Designing a minibinder for FhaB/FipA

The target is the FHA domain-containing protein FhaB/FipA from Microbacteriaceae.

Target sequence: ADREGRGVTGASAATAPVTPRPSRSADAPARNDTRGDTRPAGPQQATRDSVSRIVITSGPKAGLELPLTGEPLTIGRSSESGLVIRDDYTSSHHARLLLWGEQWMLQDLDSTNGTWHDGARVATPVPVRIGAPIKVGATTFELRK

Starting binder sequence: QNYRFRKILREMRKELIKRAKEELPGVSEKRIREFVEENLLELARKFGLKDGMRPKQREAAIVAFIYLAGQKLQ

Here is the predicted structure of the unmutated complex.
Amino acid sequence: ADREGRGVTGASAATAPVTPRPSRSADAPARNDTRGDTRPAGPQQATRDSVSRIVITSGPKAGLELPLTGEPLTIGRSSESGLVIRDDYTSSHHARLLLWGEQWMLQDLDSTNGTWHDGARVATPVPVRIGAPIKVGATTFELRK
Amino acid sequence: QNYRFRKILREMRKELIKRAKEELPGVSEKRIREFVEENLLELARKFGLKDGMRPKQREAAIVAFIYLAGQKLQ
């Protein structure tokens, strides 16, 4: 029971403590990284060279893929968006992806319902990890190689 | 020559130095200042600060900058 969005209490399995400041990880209890600042080890960062496309994994457009060209890509209900998501929970100008340094960053554009990365709400720009689910409205997508 | 943009750059420089000193206490001020100078212009372009700077845009730029500085300077 390890697949729920983390932003909402989806009590699925044994409730490991939600990652407080010092520790995290429910199931692979890799307790070694529970102290101090823990950028989660492991999943590779989504960089210019490590990802090339967006893959929609759930929602009305599931299966759609778009290339990442390196230019900023807007996400929203507006037809001018680089990724158009037309559902009732998506703002016209909801979020965007942009390269900063070589790192893909995800930025919420003051959306009504929020943008979520790997189960956490995006309040300020965050680095994107390869394969981490991003939720906008009723659509989930991720960056892949 | 956009003098308004130059004023924005000066204000951002001061904010970035201040914020980086607070958030990256193990990094010398000299290294912080050098990193700011190396990245200020591109940061301002990427976060759309050329024609003005709304508070949310400013905060977004600062957070993105601190993230990169933390990766490169720590």
């Amino acid at each position: 029971a390890d697949r729920e969005g983390r932003g909402v209490t989806g009590a699925s399995a044994a409730t490991a403590p939600v990652t407080p400041r010092p520790s995290r990880s429910a199931d692979a209890p890799a307790r070694n990284d529970t102290r101090g600042d823990t950028r989660p080890a492991g999943p590779q960062q989504a960089t210019r060279d490590s990802v090339s496309r967006i893959v929609i994994t759930s929602g009305p457009k599931a299966g759609l893929e778009l290339p990442l060209t390196g230019e900023p890509l807007t996400i929203g209900r507006s037809s001018e968006s680089g990724l158009v998501i037309r559902d009732d929970y998506t703002s016209s100008h909801h979020a965007r992806l942009l390269l900063w340094g070589e790192q893909w960053m995800l930025q919420d554009l003051d959306s009504t319902n929020g943008t979520w990365h790997d189960g956490a709400r995006v309040a300020t720009p965050v680095p994107v990890r390869i394969g981490a689910p991003i939720k906008v409205g009723a659509t989930t997508f991720e960056l892949r190689k | 020559q956009n003098y308004r943009f130059r004023k924005i750059l000066r204000e951002m420089r001061k904010e970035l130095i201040k914020r980086a000193k607070e958030e990256l206490p193990g990094v010398s001020e000299k290294r912080i200042r050098e990193f700011v100078e190396e990245n200020l212009l591109e940061l301002a372009r990427k976060f759309g600060l050329k024609d003005g700077m709304r508070p949310k845009q400013r905060e977004a730029a600062i957070v993105a900058f601190i993230y990169l500085a933390g990766q490169k300077l720590q």

All structures and binding outcomes here are computed predictions, not measurements.

Is the binder mutant with K30E and A60Q predicted to bind more strongly than the starting design?

Prediction: No, it appears comparable. Binder position 30, in helix 2, has no steady target contact either way. In helix 3, Q60 keeps alanine's contact with target P125 and adds hydrogen bonds to target Q107 and the D108 backbone. However, the pose shifts and binder K56 stops packing against target D110, which may offset the gain. The starting design remains the running best.

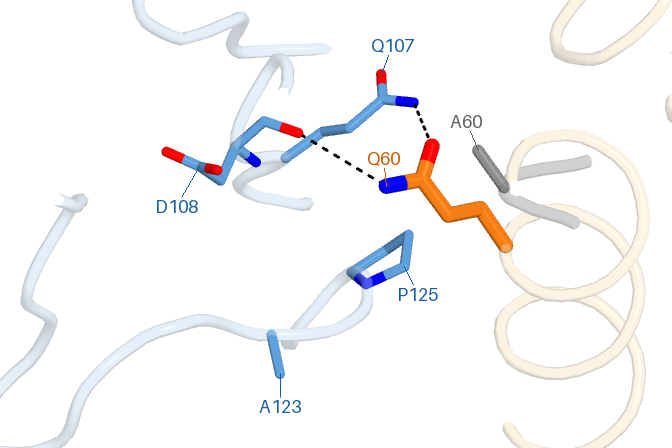
A60Q near target Q107, D108 and P125, with the old side chain gray, the new one orange and target residues blue. Only one of the repeated predictions is pictured each time, with dashes for its possible hydrogen bonds; the discussion ignores those that don't recur across predictions.

Are K14E and L68Y together expected to enhance or reduce affinity?

Prediction: They are expected to reduce it greatly, and are dropped. K14, in helix 1, makes no steady target contact, whereas L68, in helix 3, rests against target W100. The bulkier tyrosine may crowd that ring, though the mutant has no reliable pose to confirm it.

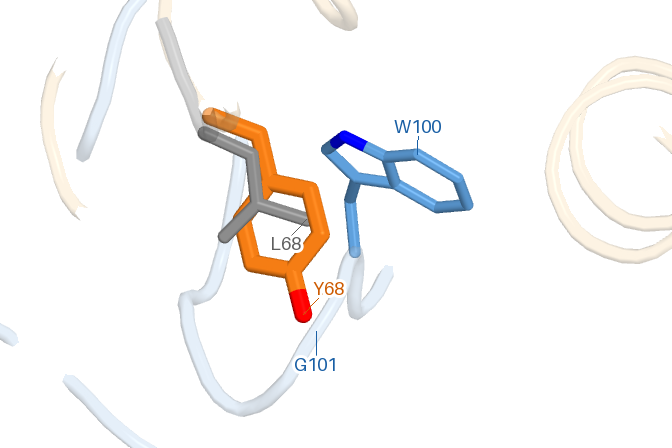
L68Y laid onto the earlier pose, beside target W100 and G101.

Would Q57M with L68Y make a stronger or a weaker candidate?

Prediction: Much weaker, it seems. Q57, in helix 3, has no lasting target contact to lose, and again the binder cannot be placed with confidence. Suspicion falls on the shared L68Y, although it is never tested alone.

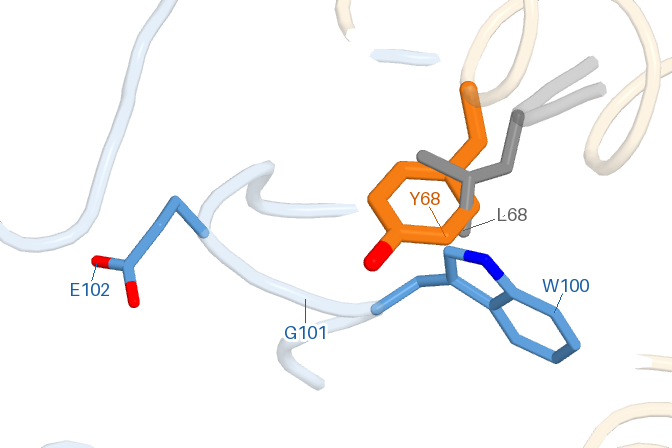
L68Y with target W100, G101 and E102.

Is there any binding benefit from E59P with A60S?

Prediction: None; the pair is a large predicted liability, with no dependable pose. Binder E59 only grazes target T124, and A60 sits against target P125. Proline lacks the backbone hydrogen that helices use for bonding, so it may distort helix 3 beside these contacts.

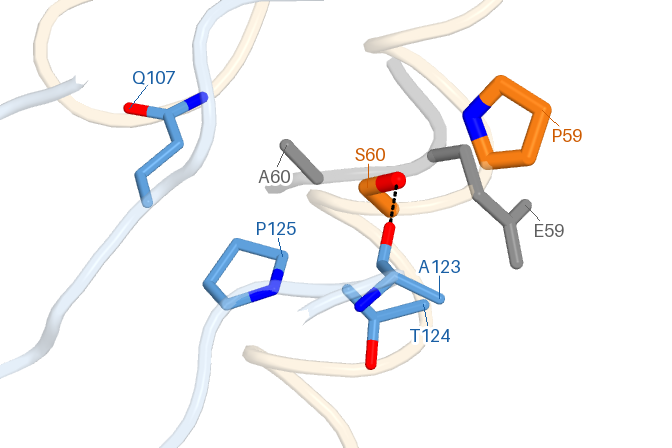
A60S and E59P near target Q107, T124 and P125.

Is binding tighter or looser after N39M and L43E?

Prediction: Far looser in the model, which finds no convincing pose. Both original residues, in helix 2, lie against target W100. Glutamate would put a charge where leucine covers the ring, a plausible cost, though N39M may contribute.

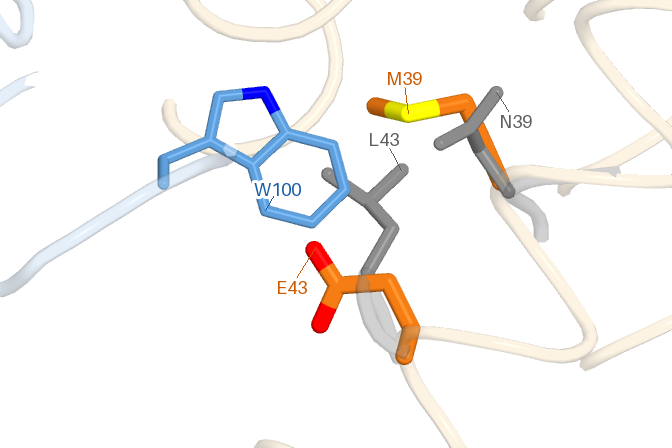
L43E and N39M laid onto the earlier pose, beside target W100.

Do A60L and L68V reduce binding?

Prediction: Yes, predicted binding falls sharply, and the pose becomes uncertain. Leucine adds nonpolar bulk where alanine meets target P125, while the shorter valine may fail to reach target W100 and is less suited to a helix. Either could be responsible.

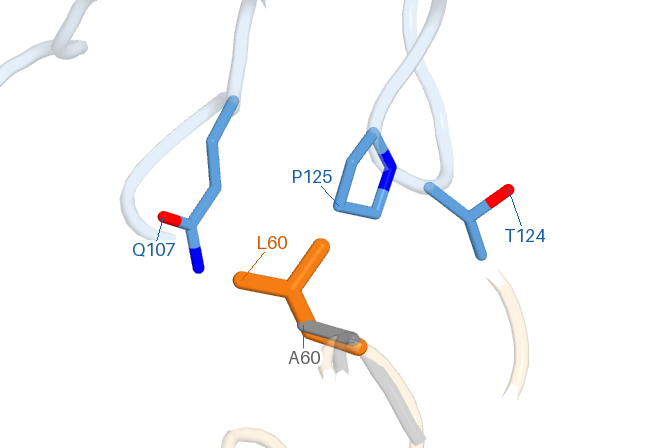
A60L laid onto the earlier pose, near target Q107, T124 and P125.

Is the mutant with K46Q and L68Q predicted to bind more strongly?

Prediction: No, it appears to bind more weakly, without a settled pose. Binder K46, in helix 2, lies along target L98 and W100 and hydrogen bonds to the target L99 backbone, while its own backbone bonds to target R96. Both glutamines probably offer this hydrophobic patch less nonpolar surface.

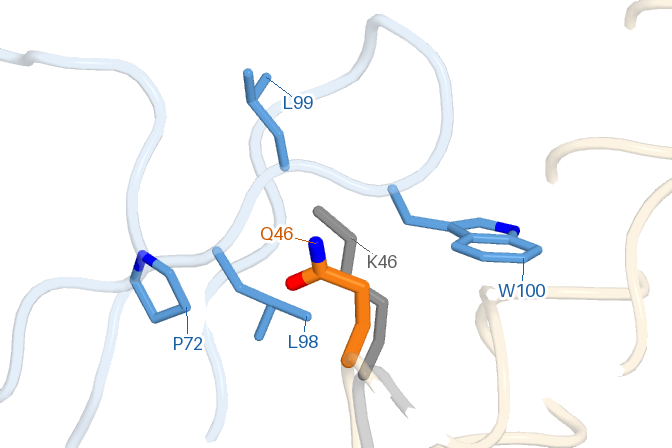
K46Q with target L98, L99 and W100.

Are Q57Y and A60N expected to enhance or reduce affinity?

Prediction: They are expected to enhance it greatly, and this mutant becomes the running best. Y57 brushes target L109, where glutamine had no steady contact, and N60 keeps the packing against target P125. The pose shifts, and binder R54 takes over from K56 in a salt bridge with target D110. The local gains look modest, so the repositioning may matter, and neither change can claim the credit alone.

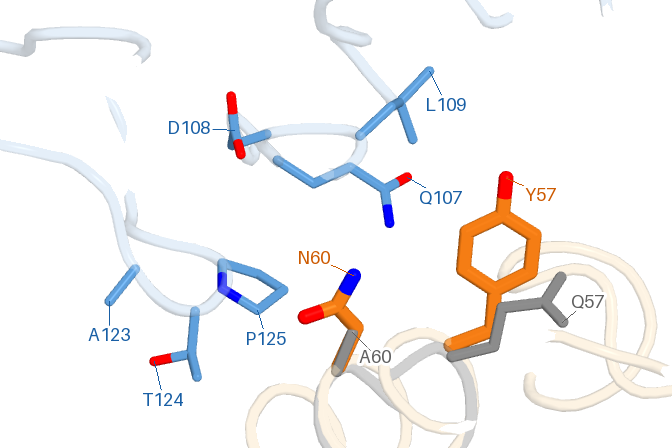
A60N and Q57Y near target Q107, L109 and P125, with the old binder laid onto the new pose.

Would L43F with E59L make a stronger or a weaker candidate?

Prediction: Far weaker, it seems, with no trustworthy pose. Binder L43 packs against target W100, and a rigid phenyl ring may not fit the same space. E59L removes a charge at a position that only skims target T124, and its share is unknown.

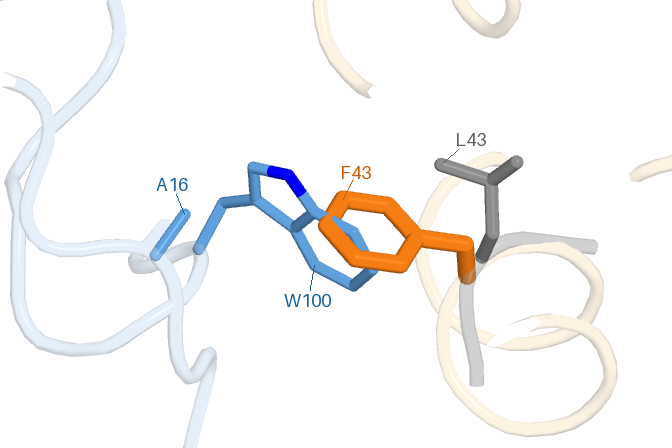
L43F laid onto the earlier pose, with target A16 and W100.

Is there any binding benefit from F47D with N60H?

Prediction: None; predicted binding suffers badly and no clear pose emerges. Binder F47, in helix 2, covers target L98 and W100, a greasy surface ill suited to a small, charged aspartate. Histidine may also fit less well than asparagine against target P125.

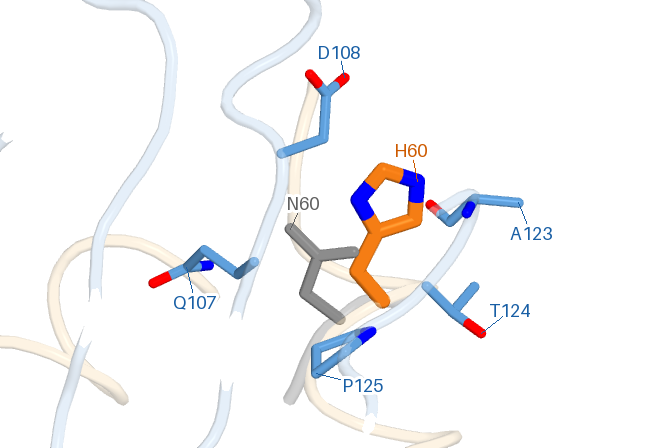
N60H laid onto the earlier pose, near target Q107, D108 and P125.

Is binding tighter or looser after I66V and Y67L?

Prediction: Tighter, as modelled, and both changes join the running best. Binder position 66, in helix 3, has no steady target contact before or after. Y67 leaned on target P127, whereas L67 lightly touches target M105, P125 and P127. The pose shifts, binder Q71 gains a hydrogen bond to target Q103, and binder K46 loses its packing against target L98. The smaller side chains may let the helix settle more favorably.

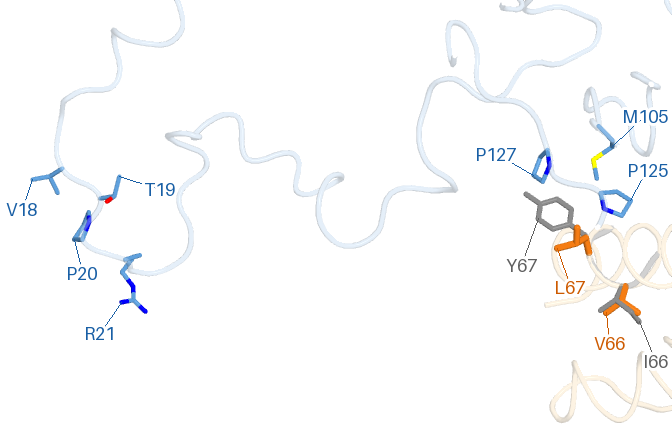
Y67L and I66V, with target M105, P125 and P127 among the residues drawn.

Do V36I and L67Y reduce binding?

Prediction: Yes, computed binding drops steeply, leaving no reliable pose. V36, in helix 2, has no steady target contact, though isoleucine could alter the binder's own packing. Restoring tyrosine may undo the fit near target M105 and P127.

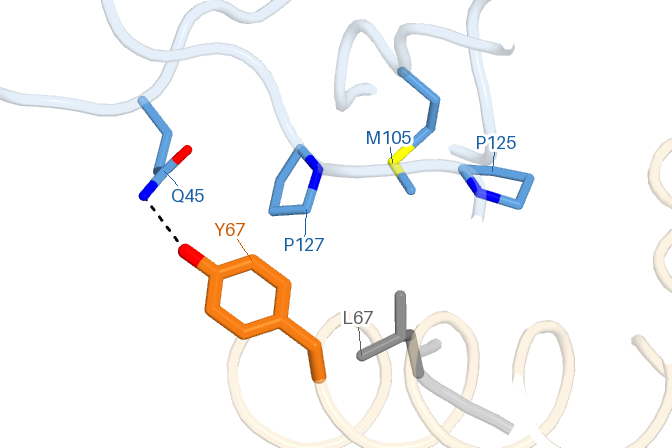
L67Y with target Q45, M105, P125 and P127.

Is the mutant with A20L and L67Y predicted to bind more strongly?

Prediction: No, it appears to bind more weakly. Binder position 20, in helix 1, makes no steady target contact either way. Y67 packs against target M105 and P127, but the pose moves and binder Q71 loses its hydrogen bond to target Q103. Fuller contact at one position may come at a neighbor's expense.

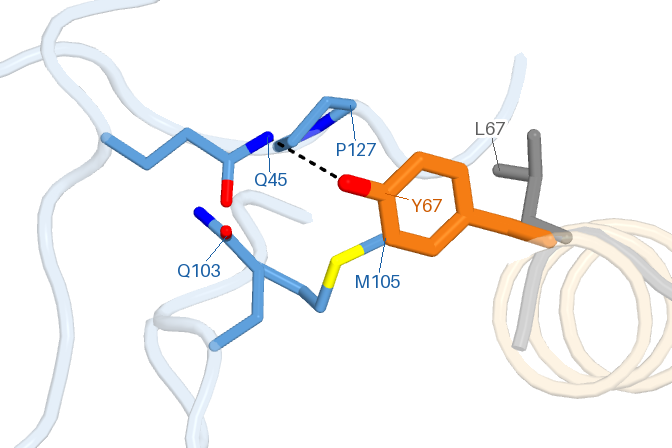
L67Y near target Q103, M105 and P127, with the old binder laid onto the new pose.

Are L67Y and Q71K expected to enhance or reduce affinity?

Prediction: They are expected to reduce it severely, and the binder's placement is uncertain. Tyrosine again adds bulk near target P127. Lysine, unlike glutamine, cannot accept a hydrogen bond with its charged side chain, so it may be a poorer partner for target Q103.

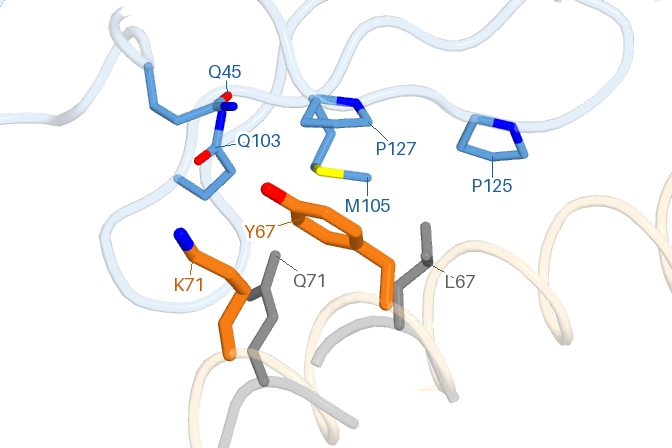
L67Y and Q71K with target Q103, M105 and P127.

Would F47W with V63Q make a stronger or a weaker candidate?

Prediction: Much stronger, it seems, and this becomes the running best. W47 keeps phenylalanine's contacts with target L98 and W100 and extends to target Q107 and P125. Q63, in helix 3, retains valine's contact with target T124 but gives up P125. Elsewhere, binder K56 regains its salt bridge with target D110, Y57 hydrogen bonds to the target L109 backbone, and N60 to target Q107. The larger ring plausibly ties neighboring patches together, though V63Q may help.

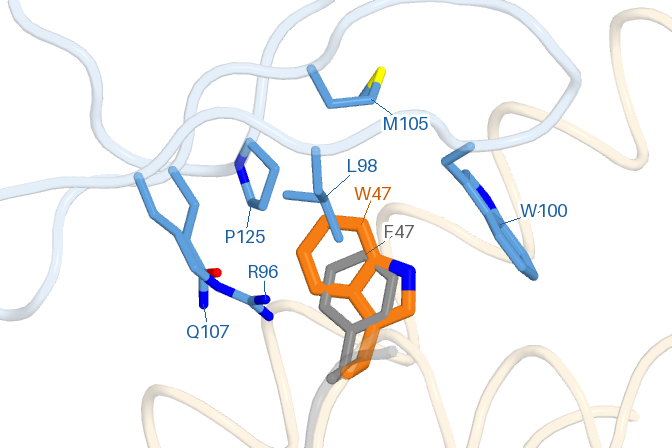
F47W among target L98, W100, Q107 and P125.

Is there any binding benefit from K46D with W47Y?

Prediction: None; they are a major predicted liability, and no firm pose results. Aspartate's side chain cannot donate lysine's hydrogen bond to the target L99 backbone. Tyrosine may be too small to span from target L98 to P125 as tryptophan does.

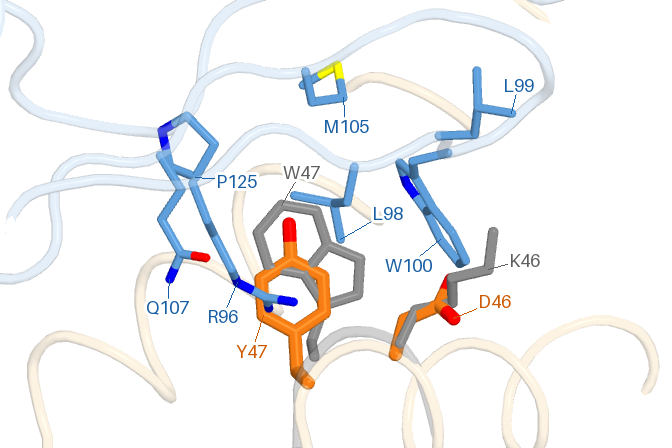
W47Y and K46D laid onto the earlier pose, near target R96, L98, L99, W100 and P125.

Is binding tighter or looser after W47I and N60L?

Prediction: Much looser in the model, with the pose unresolved. Isoleucine lacks the broad ring that covers target L98 and W100. Leucine is close to asparagine in size, but its side chain cannot hydrogen bond to target Q107. Both losses probably count.

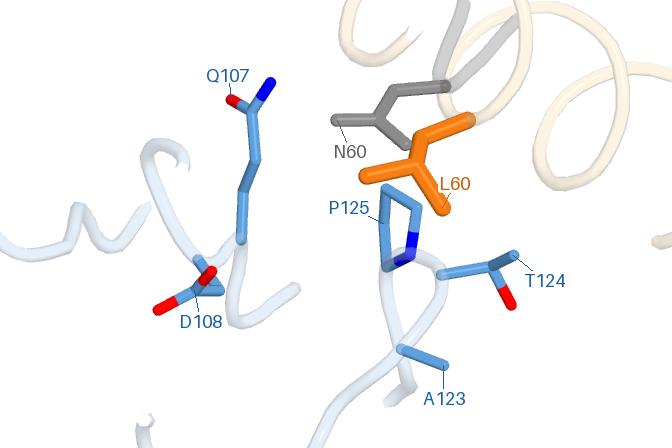
N60L laid onto the earlier pose, near target Q107 and P125.

Do R54M and F65E reduce binding?

Prediction: Yes, predicted binding falls a long way, and the binder cannot be reliably placed. Methionine cannot form the salt bridge that R54, in a binder loop, makes with target D110. F65, in helix 3, hardly meets target W100, so a charge there may instead unsettle the binder's fold.

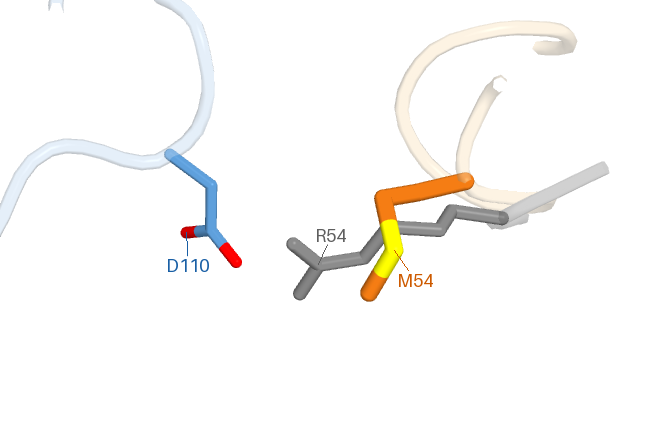
R54M laid onto the earlier pose, beside target D110.

The best design overall carries F47W, Q57Y, A60N, V63Q, I66V and Y67L. It is predicted to bind far better than the starting design, with a confidently modelled interface.

Final binder sequence: QNYRFRKILREMRKELIKRAKEELPGVSEKRIREFVEENLLELARKWGLKDGMRPKYRENAIQAFVLLAGQKLQ

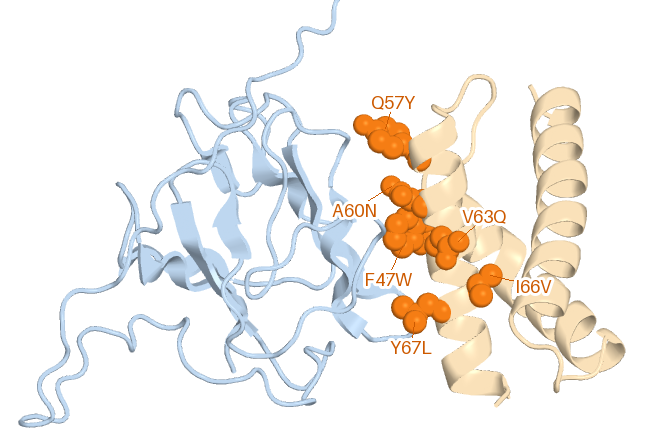
The final complex, with the target pale blue, the binder pale orange and side chains that differ from the start as orange spheres.

The predictions favor a binder that surrounds target W100 with well-fitted nonpolar side chains: leucines at 43 and 68, alanine at 64, and a tryptophan at 47 that also reaches target L98, Q107 and P125. At binder position 67, leucine appears to suit target M105 and P127 better than tyrosine does.

Around this core, they favor polar partners: binder K46 and Y57 for the backbones of target L99 and L109, the amides of binder N60 and Q71 for target Q107 and Q103, and positive charges at 54 and 56 for target D110, with K56 also pairing with target D108.

Because every change came in a pair, the cautions are inferences. The predictions argue against acidic residues at binder positions 43, 46, 47 and 65, proline at 59, aromatic rings at 43 or 68, smaller or polar replacements for L68, and leucine or histidine at 60.